The target was Tubulin-specific chaperone A from Harpellales.

Target sequence: MKKSAYCKASVLHSPQRSENMSSLRALKIKTGSLSRLIKDKTVYLNEAEEVKEKISKLIEAKADEWDIKKQREILEETLGMLPGCDKRIAIARQDLENLVGTSELEQAKSLLENTAL

Starting minibinder: SSSSSSSRRRELKEFIEEIKEDLEFLKEIKEELEDLEQNPSGRRERRTLMSILRIAMFMVRVKIQQLSNEVGGDDGFDVSELQRELQKLMNN

Predicted structure:
Amino acid sequence: MKKSAYCKASVLHSPQRSENMSSLRALKIKTGSLSRLIKDKTVYLNEAEEVKEKISKLIEAKADEWDIKKQREILEETLGMLPGCDKRIAIARQDLENLVGTSELEQAKSLLENTAL
Amino acid sequence: SSSSSSSRRRELKEFIEEIKEDLEFLKEIKEELEDLEQNPSGRRERRTLMSILRIAMFMVRVKIQQLSNEVGGDDGFDVSELQRELQKLMNN
């Protein structure tokens, strides 16, 4: 701590750069979280479509009702995961929208400062 | 002093690497947007990612301008490549 107290001031250590670095780092982290949650939901959606196709084929082939019921239970379980995915996605999206709103305010302030110069 | 000059050069190189990582982030967002465009259930997420892209592009532009001001024409630092990469991302 004592050593760095005498560092020369530069634009690299300005309050504006520090705020931009923190905001963009948070954007990267939260965007990665949202992307992963979207992919998780997509996996469940694809699985549900595969099970729906399997059910359709079993019905067309006049398969045993127990086999069809088993697949419908799998479909219900898979679809049951979607509300949780949607909730987590909504939370992650809201976190990003809040952060974007803050960053838009900083962008507007920066534009006003550049125009005034 | 050479010690002060070496420290500043190291900070500038770190800032350049930071900007390169930020440019990769912009590319990743654009790829995600393409994936979501092919998936109709992701429209709200696509809208949010477009907002993130706009803000992140602005932040990167500010960082490149700060780098350009600090470098001041020093031949050891290639600011033009970063500017071109950002412009390509903004045009697409």

All structures and binding effects here were computed, not measured, and may be mistaken.

With I55→V and E70→K in place, the binder was predicted to match the running best, at this point the starting design. In the binder's second helix, I55 had packed on the target's S103 and E104, whereas the shorter valine only grazed the target's L27 and V100. K70 lost the glutamate's contact with target V11, and the first helix gave up contacts with target L12 and H13. These losses carried no evident cost, but the changes were not kept.

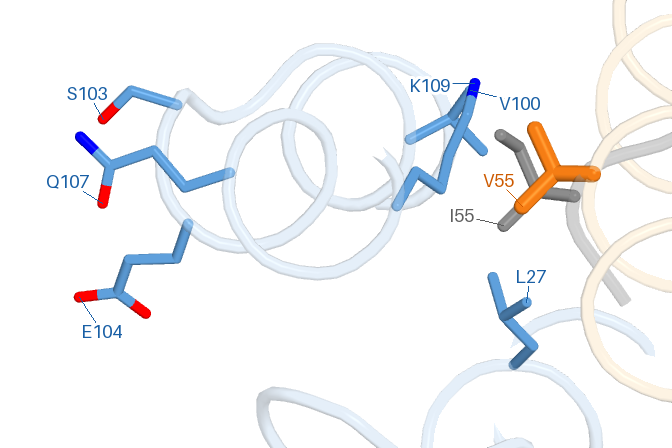
I55→V near target L27, V100, S103 and E104, with the old side chain gray, the new one orange and target residues blue. In every panel, a dashed line is a polar contact in that particular model; the text follows the consensus of the predictions, so the two can differ.

The second trial, R44→P with V60→E, came out far worse than the running best in the prediction. Proline still lay against target R93, without the arginine's like charge, and position 60 barely reached target L24 before or after. The contacts did not explain the drop. Both changes were in the second helix, where proline or a newly introduced charge might have disturbed the fold.

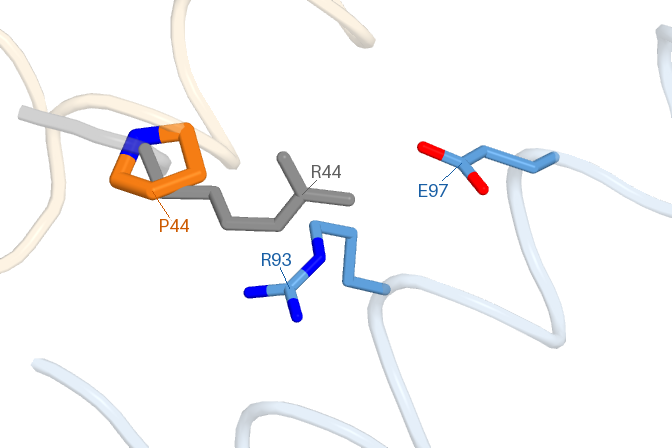
R44→P beside target R93 and E97.

Per the model, F15→Y, F25→Q and A56→V together probably impaired recognition of the target. Y15 kept its contacts with target L12 and R17, and V56 packed more fully on target L24. But F25, in the first helix, had spanned the target's L24, K28 and T31, and glutamine held only K28. The binder shifted, losing the salt bridge from its D22 to target K28 and the hydrogen bond from its T48 to target E97, while its E28 paired with K28 instead. Losing the broad aromatic face was a plausible cause, though not an isolated one.

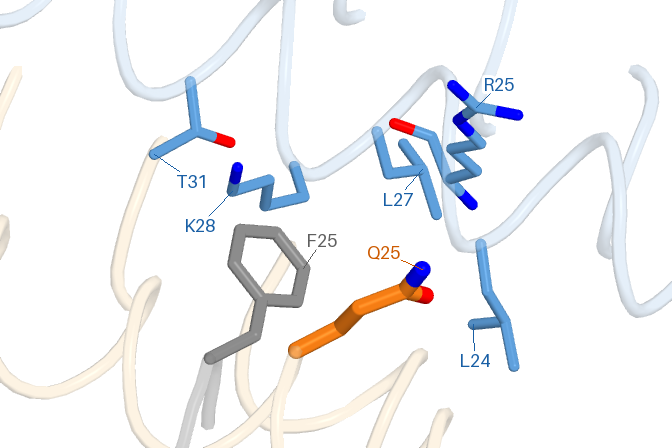
F25→Q near target L24, K28 and T31.

If S3→M and E32→S were made, the model suggested, binding would probably improve. Position 3, in the binder's N-terminal tail, had no steady target contact either way. In the first helix, E32 had only brushed target S35, and the small serine hydrogen-bonded to it. The binder's L49, I55 and F58 also gained packing on target L34, K109 and L111, respectively, perhaps reflecting a closer fit. The pair was carried forward as the running best.

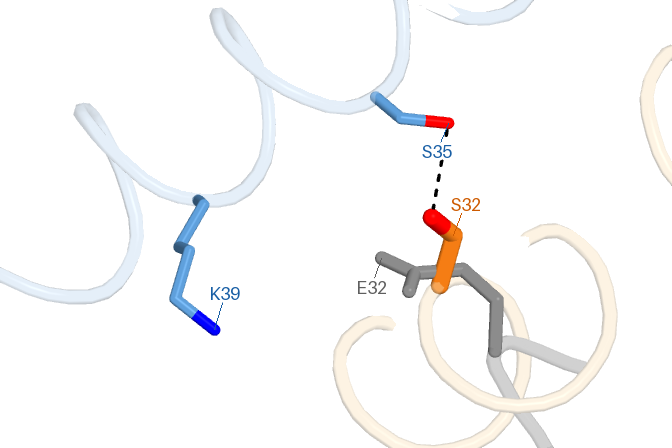
E32→S near target S35 and K39.

S32→Y was predicted to weaken binding to the target. Tyrosine packed on target T31 and S35 but gave up the hydrogen bond, and the binder's L49 and I55 lost their recently gained contacts. This lone change suggested that the site preferred a small side chain, with a bulky ring perhaps holding the helices apart.

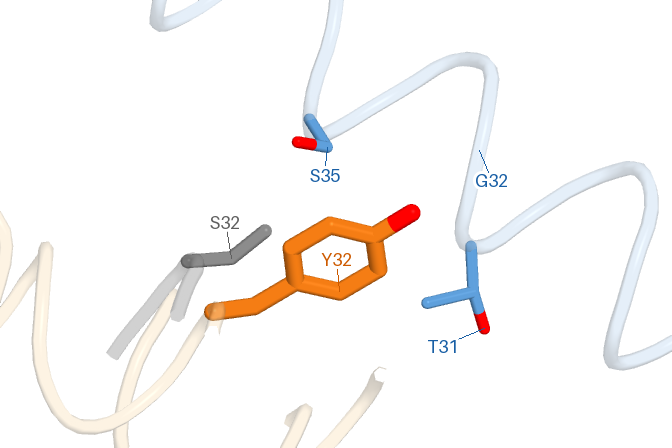
S32→Y against target T31, G32 and S35.

The thing to know about L12→Y with R44→D was that it left the predicted interaction alone. The binder's Y12 packed on the target's L12 as leucine had. Aspartate removed the like-charge pairing with target R93, which looked helpful, but the neighbouring binder residue E45 lost its salt bridge to that arginine. New hydrogen bonds, from binder T48 to target R93 and binder E70 to target S10, may have evened the trade. The running best stood.

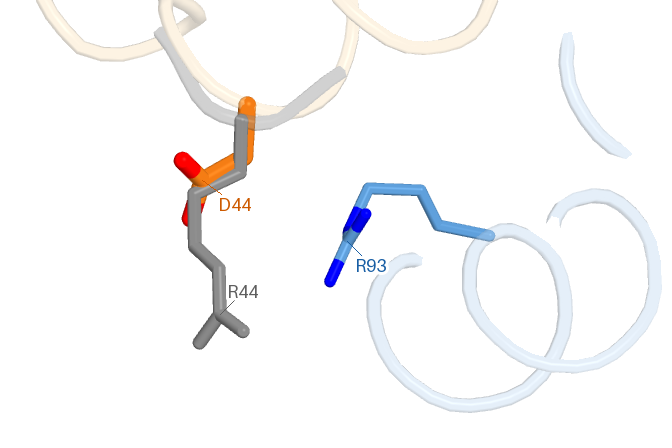
R44→D beside target R93.

Carrying K88→R, the binder performed about as well as the running best in the model. This was a conservative swap in the third helix, where neither side chain steadily touched the target, and it was not retained.

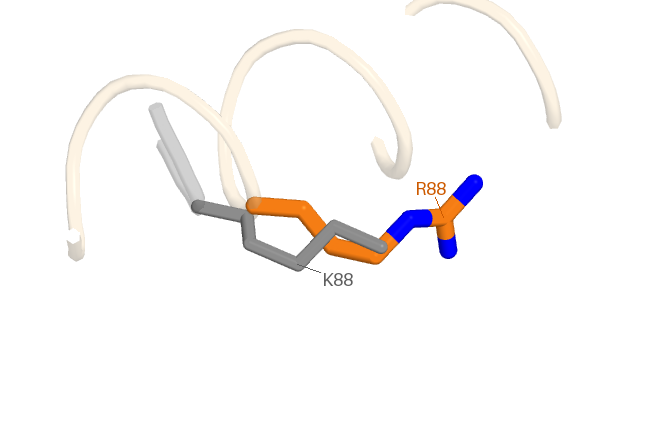
K88→R, with no target residue near enough to draw.

Set against the running best, L49→P, I52→V and Q66→R gave a worse prediction. Position 49 moved from target L34 to L96, position 52 kept target L27 but traded L96 for V100, and position 66 had no steady contact either way. The binder settled differently, losing the salt bridge between its D22 and target K28, the packing of its F25 on target T31, and the hydrogen bond from its S32. Proline may have distorted this stretch of the second helix, although the three effects could not be separated.

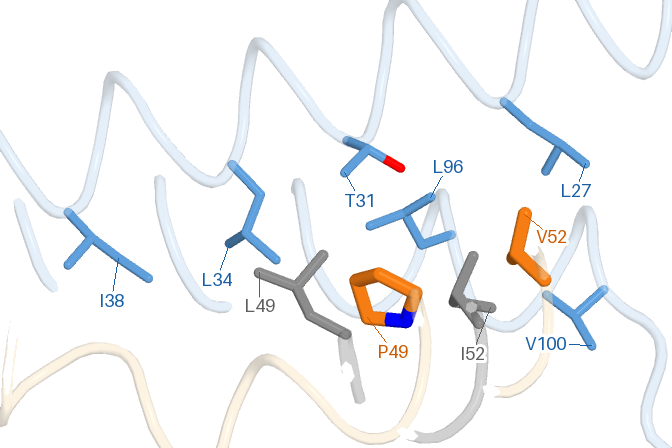
L49→P and I52→V near target L27, L34, L96 and V100.

According to the model, G42→F probably enhanced recognition of the target. The glycine, in the loop between the binder's first two helices, had made no steady contact. Phenylalanine reached the target's I38, K41 and L45, where two aliphatic side chains and the hydrocarbon stem of a lysine offered a natural surface for a ring. Covering that patch apparently outweighed the loss of the binder's S32 hydrogen bond and L49 packing. This design became the running best.

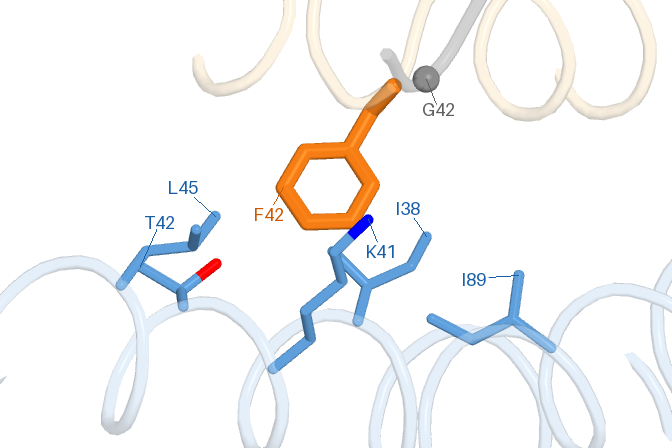
G42→F against target I38, K41 and L45.

Were F25→I, R44→Y and E70→R made, predicted binding would probably be compromised. Isoleucine kept target L24 and K28 but not T31, Y44 still packed on target R93, and R70 lost target V11. The binder shifted again, breaking the salt bridge from its D22 and pulling its F42 off target L45. The resemblance to the F25→Q trial suggested that position 25 needed the ring's reach as well as its hydrophobicity, though both trials included other changes.

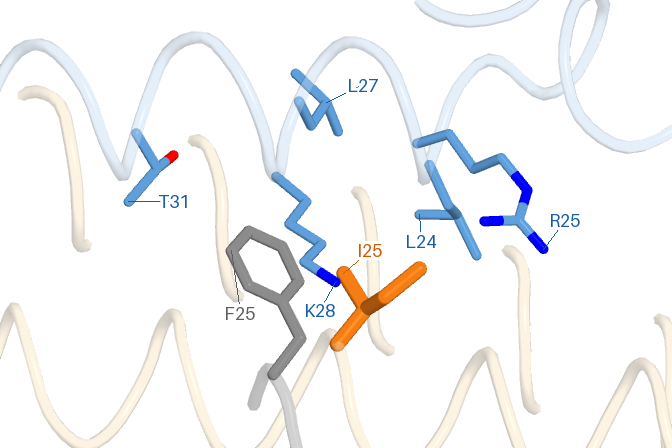
F25→I near target L24, K28 and T31.

M59→L with N69→A left computed binding essentially unchanged. Methionine, in the second helix, had lain across target S23, L24 and L27, while the branched leucine packed on N20 and L24. Position 69 made no steady contact in either form. Another hydrophobic residue seemed adequate at 59, but neither change was adopted.

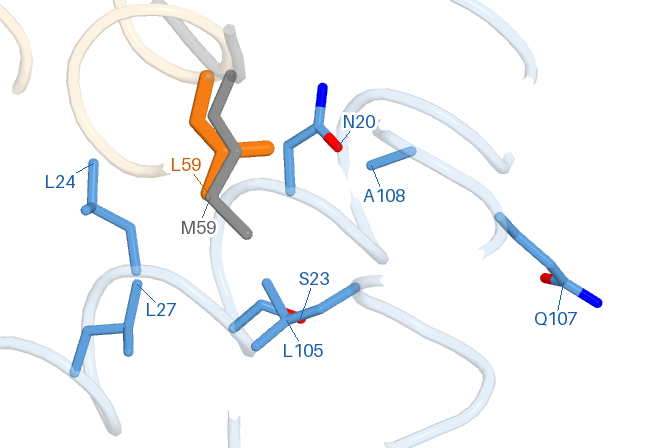
M59→L near target N20, S23, L24 and L27.

The main point about T48→V, M59→L and Q66→D was that together they had little effect on the predicted interaction. L59 repeated its previous contacts, and D66 packed on target V11 as glutamine had. T48 had packed on target R93, L96 and E97 and hydrogen-bonded to E97. The similarly shaped valine kept only the packing on L96 and E97, so the hydroxyl appeared dispensable. The running best stayed.

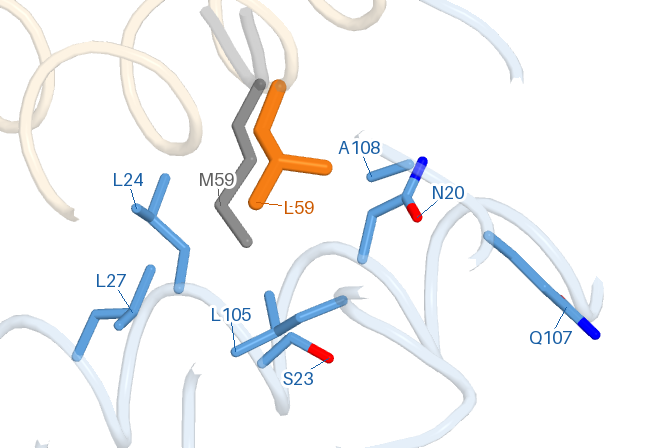
M59→L, made alongside T48→V and Q66→D, near target N20, S23, L24 and L27.

With L12→N, E21→A and R44→L in place, the modelled binder was level with the running best, which was retained. N12 left the target's L12 and only skimmed its R17, while position 21 remained at the fringe of target K28. Leucine packed on target R93 without a competing positive charge. As with aspartate, removing that apparent repulsion brought no net gain.

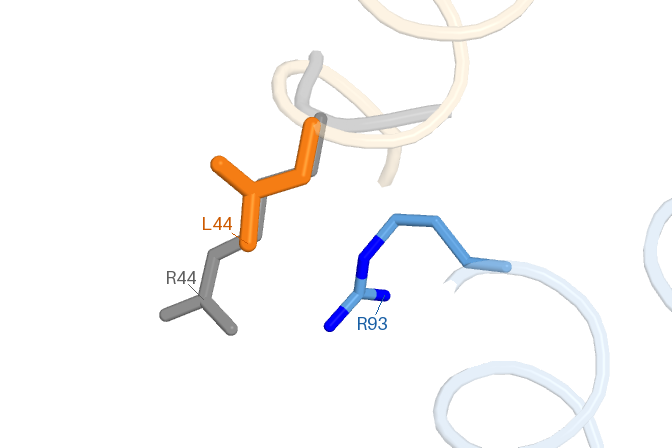
R44→L beside target R93.

For T48→H with R54→N, the prediction was far worse than for the running best. Histidine kept a hydrogen bond to target E97 and packing on R93 but lost L96. Further along the second helix, N54 lost the salt bridge that arginine had made with target E104. Either a poorly fitting ring or the missing charge pair could have been responsible, and keeping the hydrogen bond was not enough to compensate.

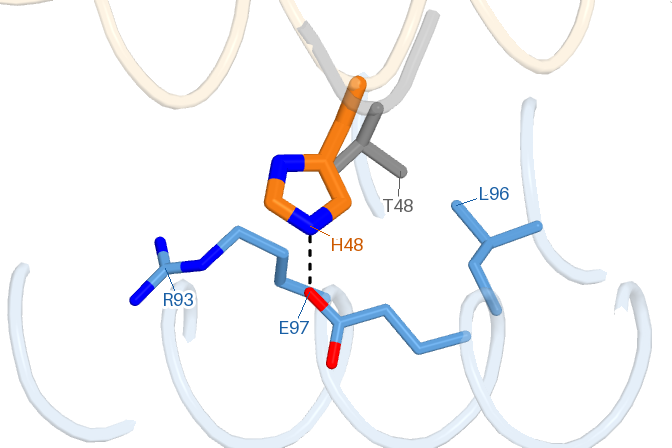
T48→H near target R93, L96 and E97.

In the model, T48→I and E70→S probably left recognition of the target intact. Isoleucine gave up the hydrogen bond but packed on target L96, E97 and V100, while S70 only grazed target V11 and L12. Threonine, valine and isoleucine all branch at the beta carbon and all reached L96, suggesting that shape mattered more than polarity at position 48. The changes were not carried forward.

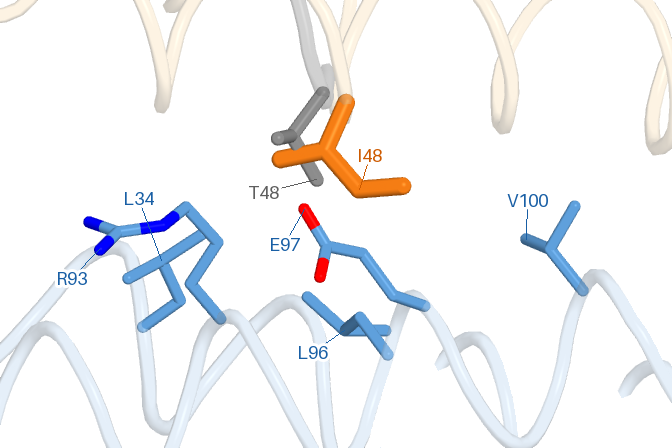
T48→I near target L96, E97 and V100.

If I52→V, F58→P and N69→A were introduced, binding would be expected to improve. V52 kept the contact with target L96, and position 69 still had no steady contact. F58 had packed on target Q107 and L111, whereas proline barely reached Q107, but the backbone of binder I55 gained a hydrogen bond to that glutamine. A proline cannot donate the usual helical hydrogen bond, so it may have freed a nearby carbonyl. That was only an inference, and no single change could be credited. All three entered the running best.

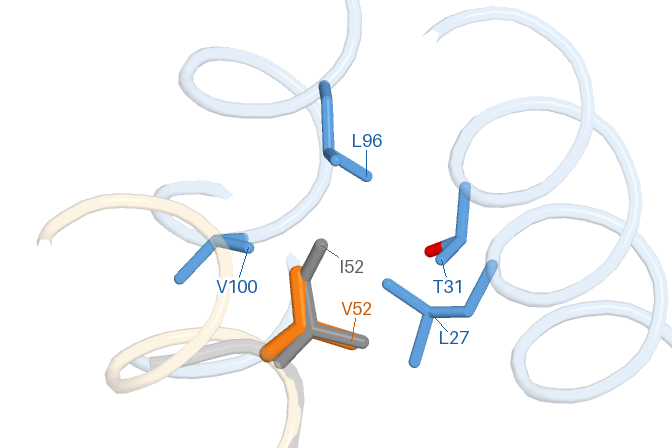
I52→V near target L27, T31, L96 and V100.

K63→T made no appreciable difference to predicted binding. The lysine, in the second helix, had only brushed target L24. Threonine hydrogen-bonded to target N20, as did the backbone of binder M59, which also packed on target S23. The new bonds may have done little more than replace bonds to water, and the change was not kept.

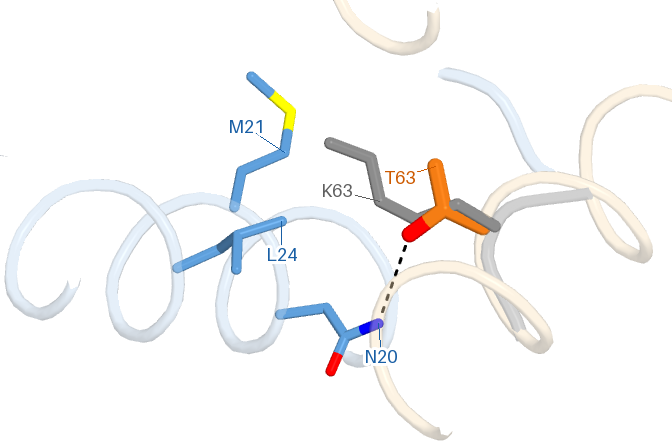
K63→T near target N20, M21 and L24.

What mattered about R54→P with Q66→D was that the predicted interaction stayed much the same. By now R54 only grazed target E104, so there was no salt bridge to lose, and proline lightly touched target Q107. D66 again packed on target V11. Proline was evidently tolerable in this part of the second helix, but the running best was not displaced.

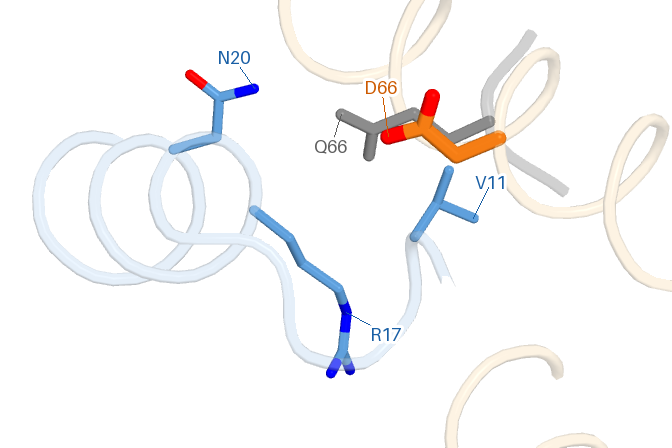
Q66→D near target V11, R17 and N20.

The best design overall carried S3→M, E32→S, G42→F, I52→V, F58→P and N69→A. It was predicted to be far better than the start, with a confidently modelled interface.

Final sequence: SSMSSSSRRRELKEFIEEIKEDLEFLKEIKESLEDLEQNPSFRRERRTLMSVLRIAMPMVRVKIQQLSAEVGGDDGFDVSELQRELQKLMNN

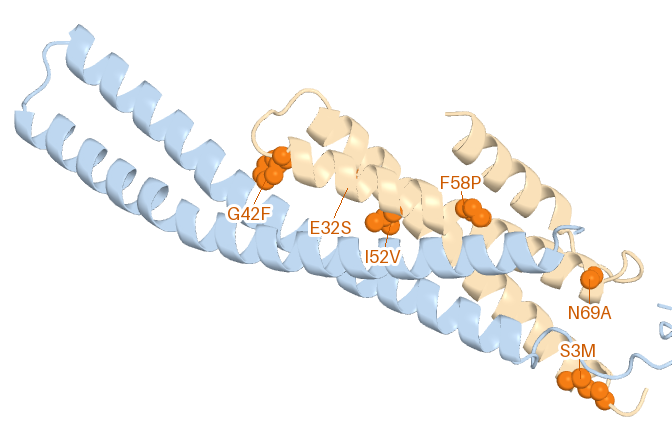
The whole final complex, with the target pale blue, the binder pale orange and side chains that differ from the start as orange spheres.

For this target, the predictions favored hydrophobic coverage along its helices. The clearest gain was an aromatic ring at binder position 42, over target I38, K41 and L45. Phenylalanine at 25 appeared to anchor the target's L24, L27, K28 and T31. Along the second helix, the better designs had a beta-branched residue at 48 and an aliphatic one at 52 against target L96, isoleucine at 55 near target Q107, and methionine or leucine at 59 against target L24. Binder E18, D22 and E45 supplied acidic partners for target R17, K28 and R93, respectively, and position 32 favored small serine over tyrosine. Positions 12, 44, 66 and 70 accepted varied chemistry.

The predictions argued against bulk at 32 and, less certainly because other changes came with them, against losing the ring at 25, histidine at 48 combined with loss of R54, glutamate at 60, and proline at 44 or 49. Proline was accommodated at 54 and 58, so its effect seemed to depend on its place in the helix.